# Side-chain swaps in a minibinder against flavodoxin

The target is bacterial flavodoxin.

Target sequence: MKILIAYYSHSANTKKLAEIIAKVLKSEFQNVKIDFFYTEPEKPYSSNYNKVLEESKRDIKNNHKPKLKNNIASIDDYDVIFIGSPNWWNTMASPVGSFISSFDFSNKIIMPFCTHGGGGAGIIRTDIEKLTKSKQVGKILSVYGNTSSINNSESEIEKWIKNIKINVK

Starting binder sequence: MSVTVTFSIFDDEVAEKVVSELKSLFSPEQLTAELQSKDKVPVGDIYGFKVDFKDKKRVEDVLRKYGQKPKYFG

Structure prediction before any mutation:
């Protein structure tokens, strides 16, 4: 069984959550192979909070799909694709949209996850379902984006992945 | 646990009323972002107001009073 964890992370919170998801997946499934893909835009978003607010809002308002620094040649070999994003203006970060737009996900099992600063998941799951056109999009895992909440998320992740019967070949 | 309630407002008079009421109900230093757009993209002026999570609804109620909606970033 091959799993892809694709994500964008601005302040490392979503990256940390992706790493814990991978740890739980390895503990729950034998012979699972997990690849990560960081959806890094060629032009980084600013580390200045005020600047990233403007940059992100402009990109989302314009439905911009920023060019990614790196590419995956194909997603065909992955059985399940986890898609992670911070909450950006109640939707996914624009680089995640760039990744989804690059491939055909209609036959893939999609597991969405997000971190947020208190606004929840917004419409991230709905937008992932719309862009991927997959009929197998799981419930979104939504975690408050601080060290404590992320480090304490293993039990919630265990319950979340149990809702998907992943058969080991 | 805290939340920054983010919102954008196009009308300067509405923005002034919202920001003034929030500063009065809470305090001025809780306005952690105030960005006047200089670009031609019409996204309005962007604000961030940081509160304890228990006060999130109170900020949202002020926004609703003036016909505004939060859209969170975080």
């Amino acid at each position: 069984m091959k799993i892809l964890i694709a994500y964008y992370s601005h302040s490392a919170n979503t990256k940390k959550l992706a790493e814990i998801i991978a740890k739980v997946l390895k503990s729950e499934f034998q012979n699972v192979k997990i690849d990560f893909f960081y959806t890094e835009p060629e032009k980084p978003y600013s580390s200045n909070y005020n600047k990233v607010l403007e940059e992100s809002k402009r990109d989302i308002k314009n439905n911009h799909k920023p060019k990614l620094k790196n590419n995956i040649a194909s997603i065909d070999d992955y059985d399940v694709i986890f898609i992670g994003s911070p909450n950006w203006w109640n939707t996914m970060a624009s680089p995640v949209g760039s990744f989804i737009s690059s491939f055909d996900f209609s036959n893939k099992i999609i597991m969405p996850f997000c971190t947020h600063g208190g606004g929840g998941a917004g419409i991230i799951r709905t937008d992932i379902e719309k862009l991927t056109k997959s009929k197998q999009v799981g419930k979104i895992l939504s975690v408050y984006g601080n060290t404590s909440s992320i480090n304490n998320s293993e039990s919630e992740i265990e319950k979340w992945i149990k809702n998907i019967k992943i058969n080991v070949k | 646990m805290s939340v920054t309630v983010t919102f954008s407002i196009f009308d300067d008079e509405v923005a002034e009323k919202v920001v003034s009421e929030l500063k009065s109900l809470f305090s001025p230093e809780q306005l952690t972002a105030e960005l006047q757009s200089k670009d031609k993209v019409p996204v309005g002026d962007i604000y961030g107001f940081k509160v304890d999570f228990k006060d999130k609804k109170r900020v949202e109620d002020v926004l609703r009073k003036y016909g505004q909606k939060p859209k969170y970033f975080g």

All structures here are computed rather than measured, so read every effect on binding as a prediction.

## Variant 1

Problem: The binder takes two loop swaps, D39->T and F73->L. D39 forms a salt bridge with target R58 near the like-charged E54, while F73 nestles among target Y49, V52, L53, S56, W88 and W89. Is the pair favourable for binding?

Solution: No, it is predicted to be strongly unfavourable, and no reliable complex emerges. Losing the ring, the salt bridge or both could be responsible. The parent sequence, meaning the best design so far, stays unchanged.

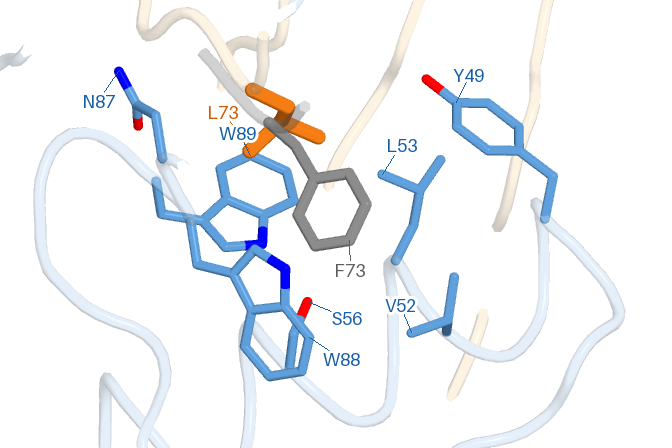
F73->L is overlaid on the parent's pose, with the old side chain gray, the new one orange and target residues, including Y49, W88 and W89, blue. In every panel, a dashed line is a polar contact in that particular model; some don't hold up in repeat predictions, and the text doesn't count them.

## Variant 2

Problem: E34->Q alters a residue on binder strand 2 that has no lasting target contact. Does the variant bind better or worse than the parent sequence?

Solution: Neither: predicted binding is about the same, and E34 stays. Glutamine also makes no stable contact, so this charge probably matters little.

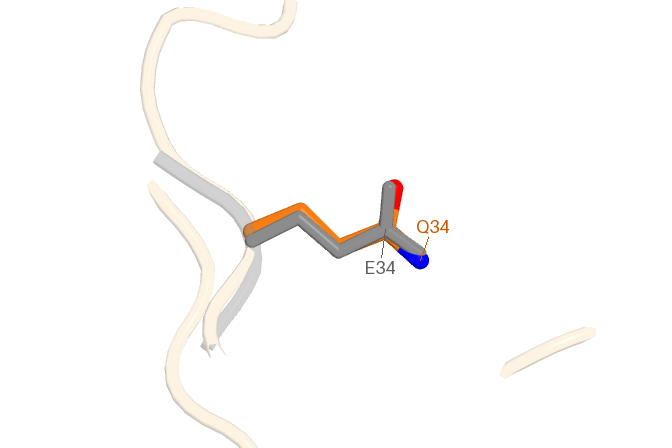
E34->Q is shown with no target residue near enough to draw.

## Variant 3

Problem: F73->M alone replaces the binder ring lying against the target's helix and its tryptophans W88 and W89. Would the binder lose grip?

Solution: Yes, its predicted grip loosens sharply, leaving no dependable pose. Methionine is hydrophobic too, which suggests that this patch needs a broad, rigid ring.

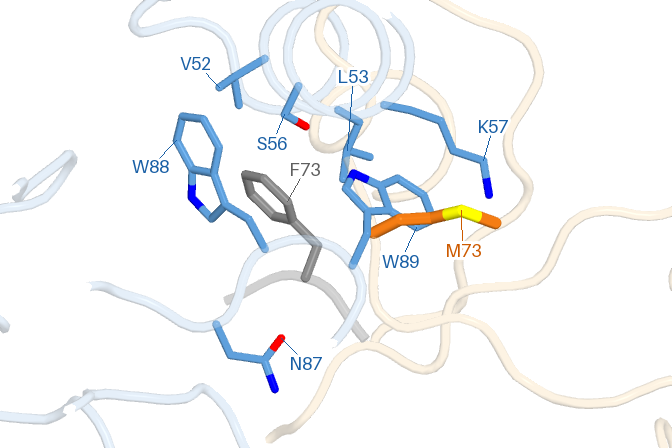
F73->M is laid onto the parent's pose beside target L53, W88 and W89.

## Variant 4

Problem: Binder loop residue Y72 hydrogen-bonds through its backbone to target W89 and N90 and rests on G119. Would Y72->P improve the design?

Solution: No, it is a large predicted setback, with no trustworthy placement. Proline lacks an amide hydrogen and restricts the backbone, so it probably disrupts the pairing with the target loop.

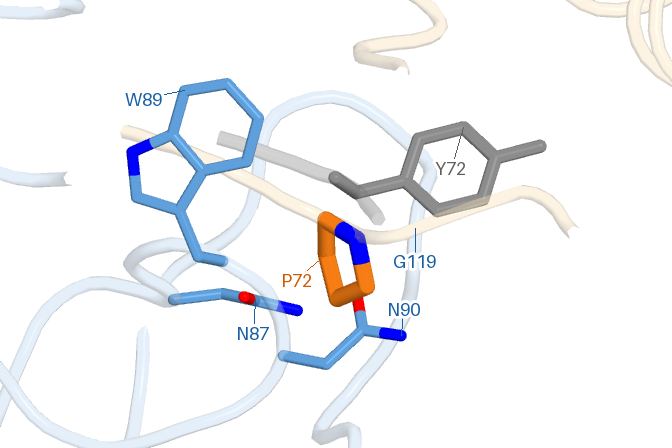
Y72->P is superimposed on the parent's pose near target W89, N90 and G119.

## Variant 5

Problem: Y72->F removes only the hydroxyl from that same binder residue beside target W89, N90 and G119. Is this variant at least as good as the parent sequence?

Solution: No, it is predicted to fall short, and its pose is uncertain. The hydroxyl seems useful, although the parent's hydrogen bonds here use the backbone and do not explain why.

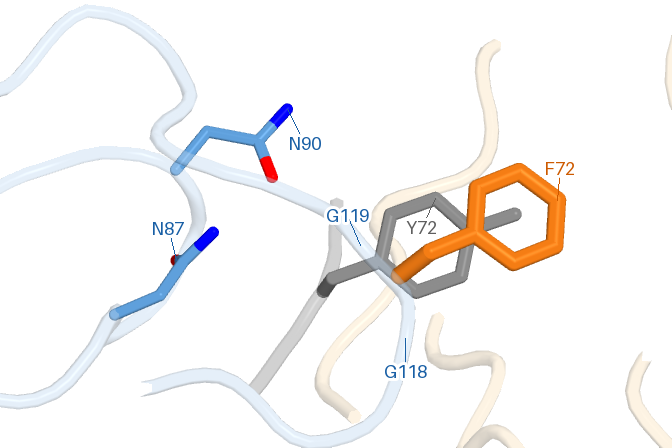
Y72->F is set on the parent's pose by target N87, N90, G118 and G119.

## Variant 6

Problem: S8->T changes a residue on binder strand 1 that grazes target K57, and Y72->L replaces the tyrosine resting on target G119. Is the combination favourable?

Solution: No, it is computed to be unfavourable, with no settled pose. That fits a preference for tyrosine at binder position 72, but threonine may contribute too.

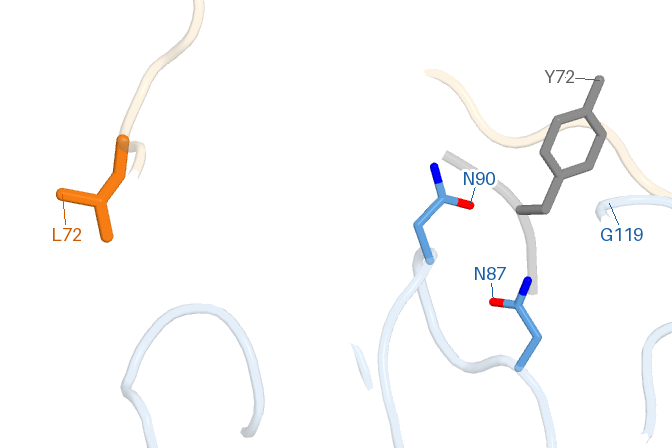
Y72->L is overlaid on the parent's pose with target N87, N90 and G119.

## Variant 7

Problem: The swaps are T32->S and K56->L. T32, on binder strand 2, brushes target N50, while K56, on binder helix 2, hydrogen-bonds to the backbone of target G118. Does this variant bind more or less strongly than the parent sequence?

Solution: Less strongly: predicted binding drops, and the new contacts are uncertain. Leucine's side chain cannot donate a hydrogen bond, a plausible cost, though neither swap is tested alone.

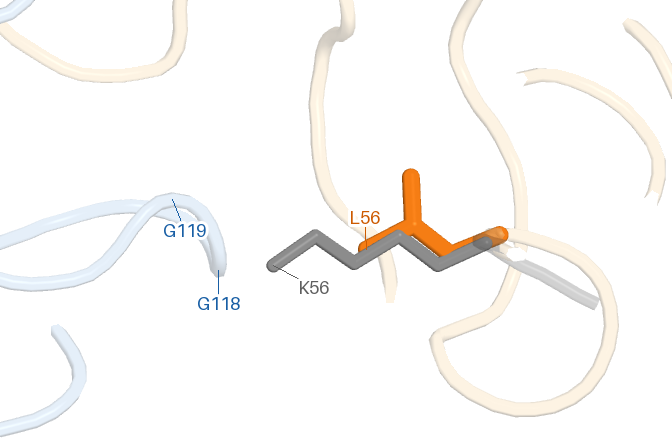
K56->L is placed on the parent's pose next to target G118 and G119.

## Variant 8

Problem: P42->V replaces a binder loop proline that only just reaches target K61. Would the variant lose grip?

Solution: No, its predicted grip tightens greatly, and it becomes the parent sequence. V42 leans on target R58 and makes a backbone hydrogen bond to K61, while binder S8 now presses against target K57. Removing proline's constraint probably lets the loop settle along the target helix.

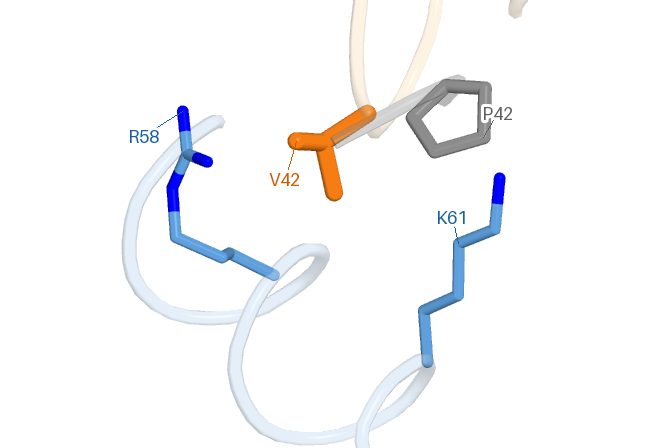
P42->V appears with target R58 and K61.

## Variant 9

Problem: I46, on binder strand 3, lies against target L53 and W89. Would I46->R improve on the parent sequence?

Solution: No, the prediction is a severe setback without a convincing complex. A long, charged side chain is probably costly to bury between these nonpolar target residues.

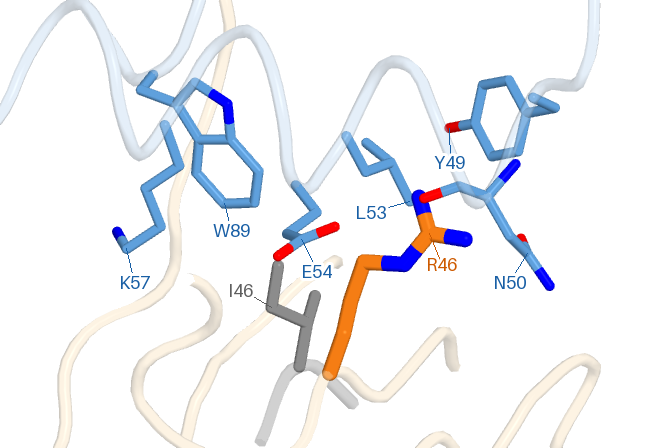
I46->R is laid onto the parent's pose among target L53, E54, K57 and W89.

## Variant 10

Problem: V43->S changes a binder loop residue touching target K57 and R58. Does it at least match the parent sequence?

Solution: No, its predicted binding falls short. S43 keeps target K57 but loses R58. Binder S8 also stops packing against target K57, as does binder K71 against target N90. Serine likely offers too little nonpolar surface for the hydrocarbon stems of lysine and arginine.

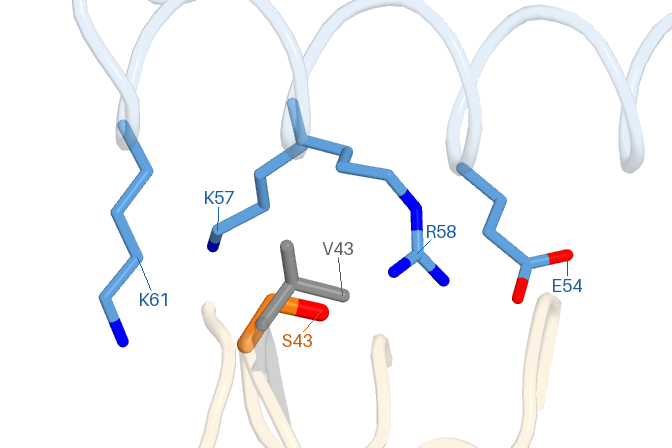
V43->S is shown beside target E54, K57, R58 and K61.

## Variant 11

Problem: Binder loop residue K71 rests against target W89 and N90. Is K71->L a favourable swap?

Solution: No, it is predicted to be highly unfavourable, and the binder finds no reliable position. Leucine's shorter, branched shape may fit poorly where lysine's slender chain lies along the tryptophan.

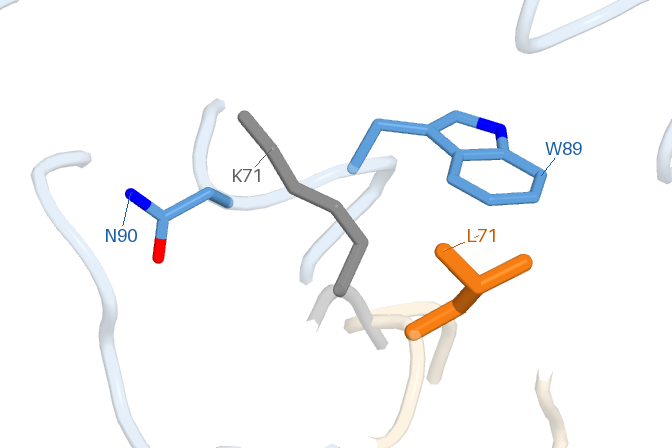
K71->L appears with target W89 and N90.

## Variant 12

Problem: Binder S8 now both touches target K57 and hydrogen-bonds to it. Does the S8->A variant bind better or worse?

Solution: Much worse: predicted binding drops steeply. A8 still touches target K57, but the hydrogen bond is gone, and binder K71 loses contact with target N90. The serine hydroxyl may help hold the binder in register.

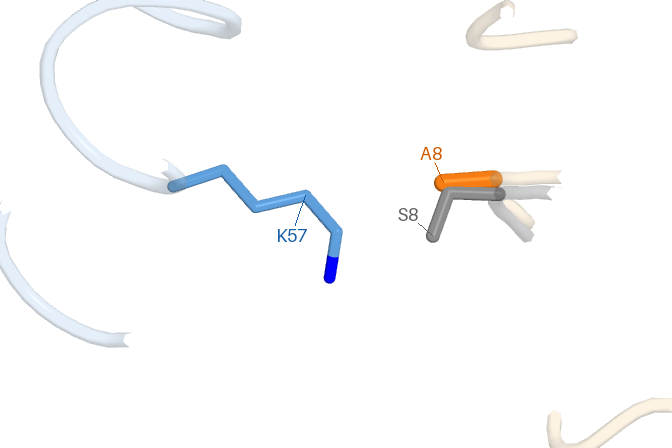
S8->A is drawn beside target K57.

## Variant 13

Problem: Q36->F and V43->I come together. Q36, on binder strand 2, touches target L53 and makes a backbone hydrogen bond to N50, while binder V43 contacts target K57 and R58. Would grip be lost?

Solution: No, the modelled grip tightens, and both swaps enter the parent sequence. F36 keeps the backbone bond and covers target Y49, N50 and L53, while I43 adds target E54. Binder I46 gains target K57, though binder K71 loses target N90. Fuller coverage of the helix probably helps, but neither swap can be credited alone.

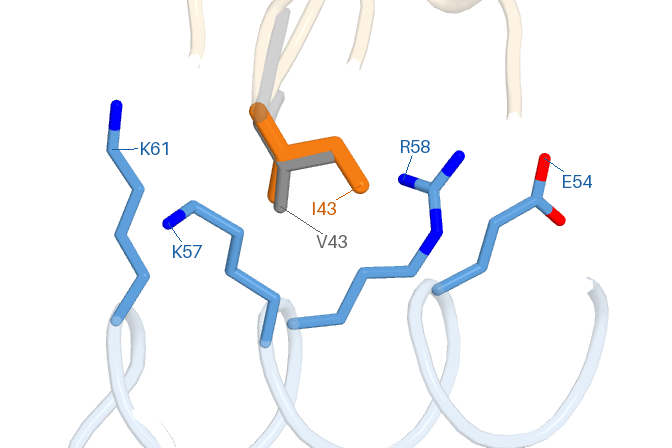
V43->I is shown with target E54, K57, R58 and K61.

## Variant 14

Problem: T6, on binder strand 1, skims target W89, and the binder's terminal G74 pairs backbone to backbone with target N87. Would T6->M with G74->L be an improvement?

Solution: No, it is a major predicted setback with no credible pose. Leucine may crowd a site that accommodates glycine, although methionine could also be responsible.

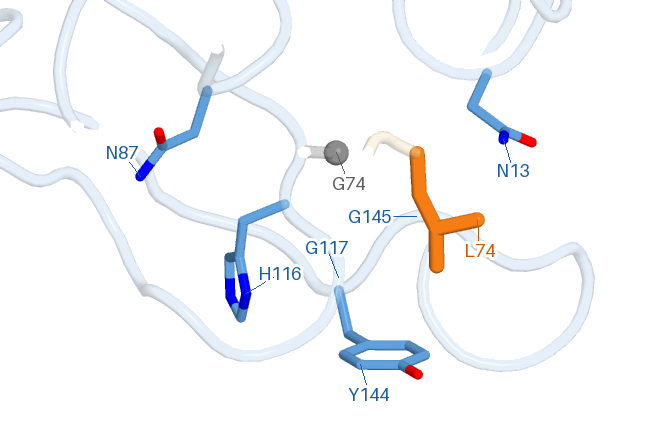
G74->L appears among target residues including N87, H116, G117 and Y144.

## Variant 15

Problem: K71->M replaces the binder lysine that now rests only on target W89. Does it clear the bar set by the parent sequence?

Solution: Yes, it is predicted to surpass it, and the swap is carried forward. M71 contacts both target W89 and N90. Methionine is unbranched and flexible like lysine, so the contrast with leucine, tried in an earlier parent, suggests that shape matters more than hydrophobicity alone.

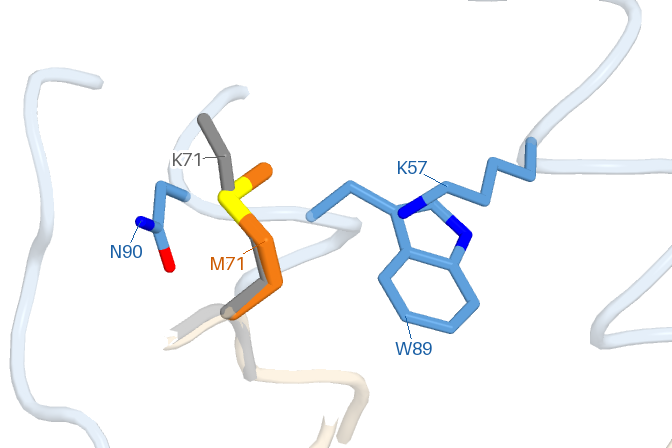
K71->M is drawn with target K57, W89 and N90.

## Variant 16

Problem: Binder T6 touches target W89, while binder V42 leans on target R58 and hydrogen-bonds through its backbone to K61. Is T6->F with V42->D favourable?

Solution: Yes, the prediction is favourable, and both join the parent sequence. F6 spans target L53 and W89. D42 keeps valine's contacts and adds salt bridges to target R58 and K61. Binder S37 now touches and hydrogen-bonds to target E54, while binder F73 loses target S56. Charge pairing and aromatic packing may both contribute, in unknown shares.

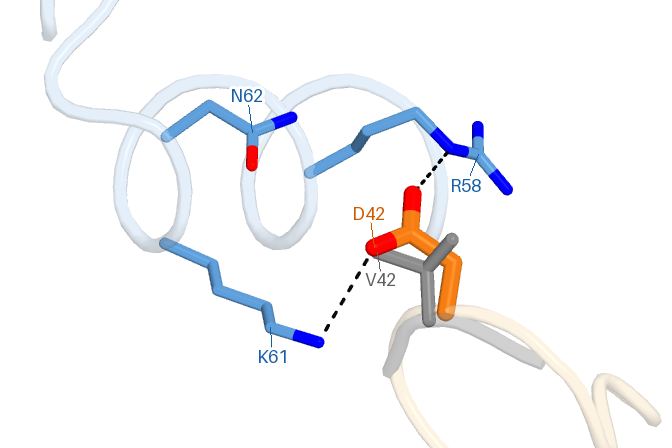
V42->D is shown near target R58, K61 and N62.

## Variant 17

Problem: Binder loop residue P70 makes a backbone hydrogen bond to target N90. Suppose you are deciding whether to order the P70->I variant. Does it bind the target more or less tightly than the parent sequence?

Solution: Neither: computed binding is about the same, so P70 stays. I70 keeps the bond, though binder S8 no longer packs against target K57. The side chain probably matters little because the backbone makes the contact.

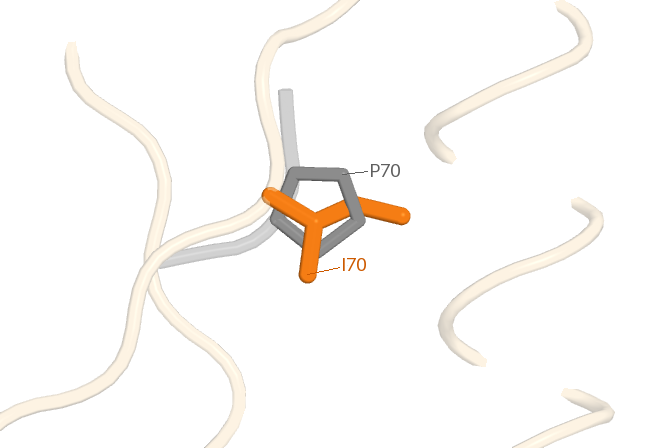
P70->I appears with no target residue within drawing range.

## Variant 18

Problem: M1->I changes the binder's first residue, which lies on target Y144, and F73->R replaces the ring amid target Y49, V52, L53, W88 and W89. Would the binder lose grip?

Solution: Yes, its predicted grip loosens drastically, and no clear pose remains. Putting charge into that hydrophobic patch is a likely cause, consistent with the other F73 swaps, but the effect of M1->I cannot be separated.

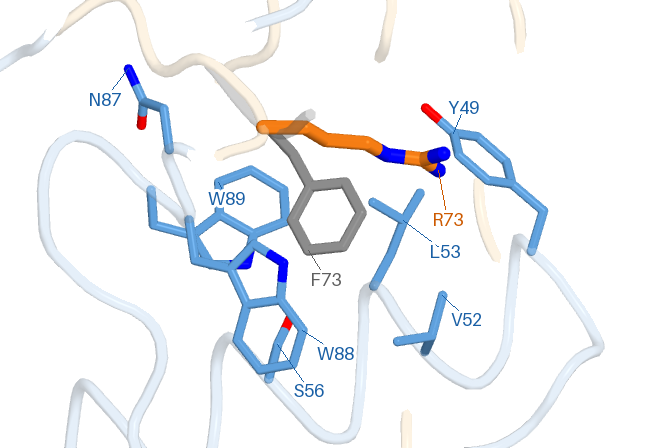
F73->R is overlaid on the parent's pose among target Y49, L53, W88 and W89.

## What this target wants from a binder

The best design is variant 16, which carries T6->F, Q36->F, P42->D (by way of valine), V43->I and K71->M. It is predicted to bind far better than the start, with a confidently modelled interface.

Final binder sequence: MSVTVFFSIFDDEVAEKVVSELKSLFSPEQLTAELFSKDKVDIGDIYGFKVDFKDKKRVEDVLRKYGQKPMYFG

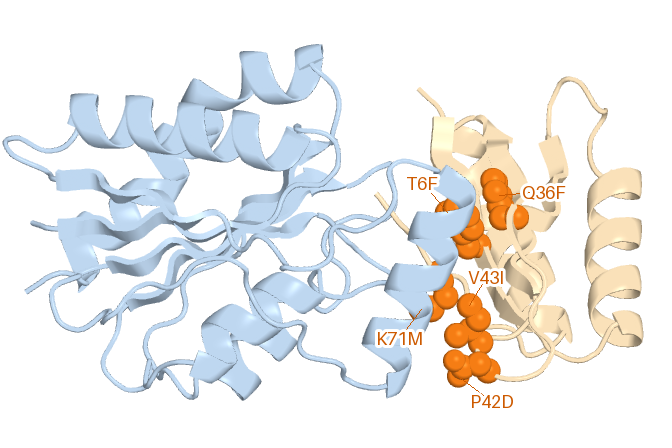
The final complex shows the target in pale blue and the binder in pale orange, with side chains that differ from the start as orange spheres.

The predictions favour hydrophobic cover over the target patch around Y49, L53, W88 and W89. Binder F73 supplies the central aromatic ring, supported by nonpolar I46 and an unbranched methionine at 71. Binder F6 and F36 extend that cover, though each is tested only alongside another swap.

Along target E54, K57, R58 and K61, they favour a mix of packing and polar partners: serine at binder position 8, a branched nonpolar residue at 43, and a replacement for proline at 42. In the best design, aspartate at 42 pairs with the positive side chains of target R58 and K61.

The binder's tail, from 70 to 74, holds target N87, W89 and N90 through backbone hydrogen bonds, with tyrosine preferred at 72. Keeping binder G74 and K56 also looks prudent, although that evidence comes from paired swaps.

The predictions argue against putting charge into the hydrophobic patch, or giving the binder a nonaromatic residue at 73, proline at 72, leucine at 71, serine at 43 or alanine at 8.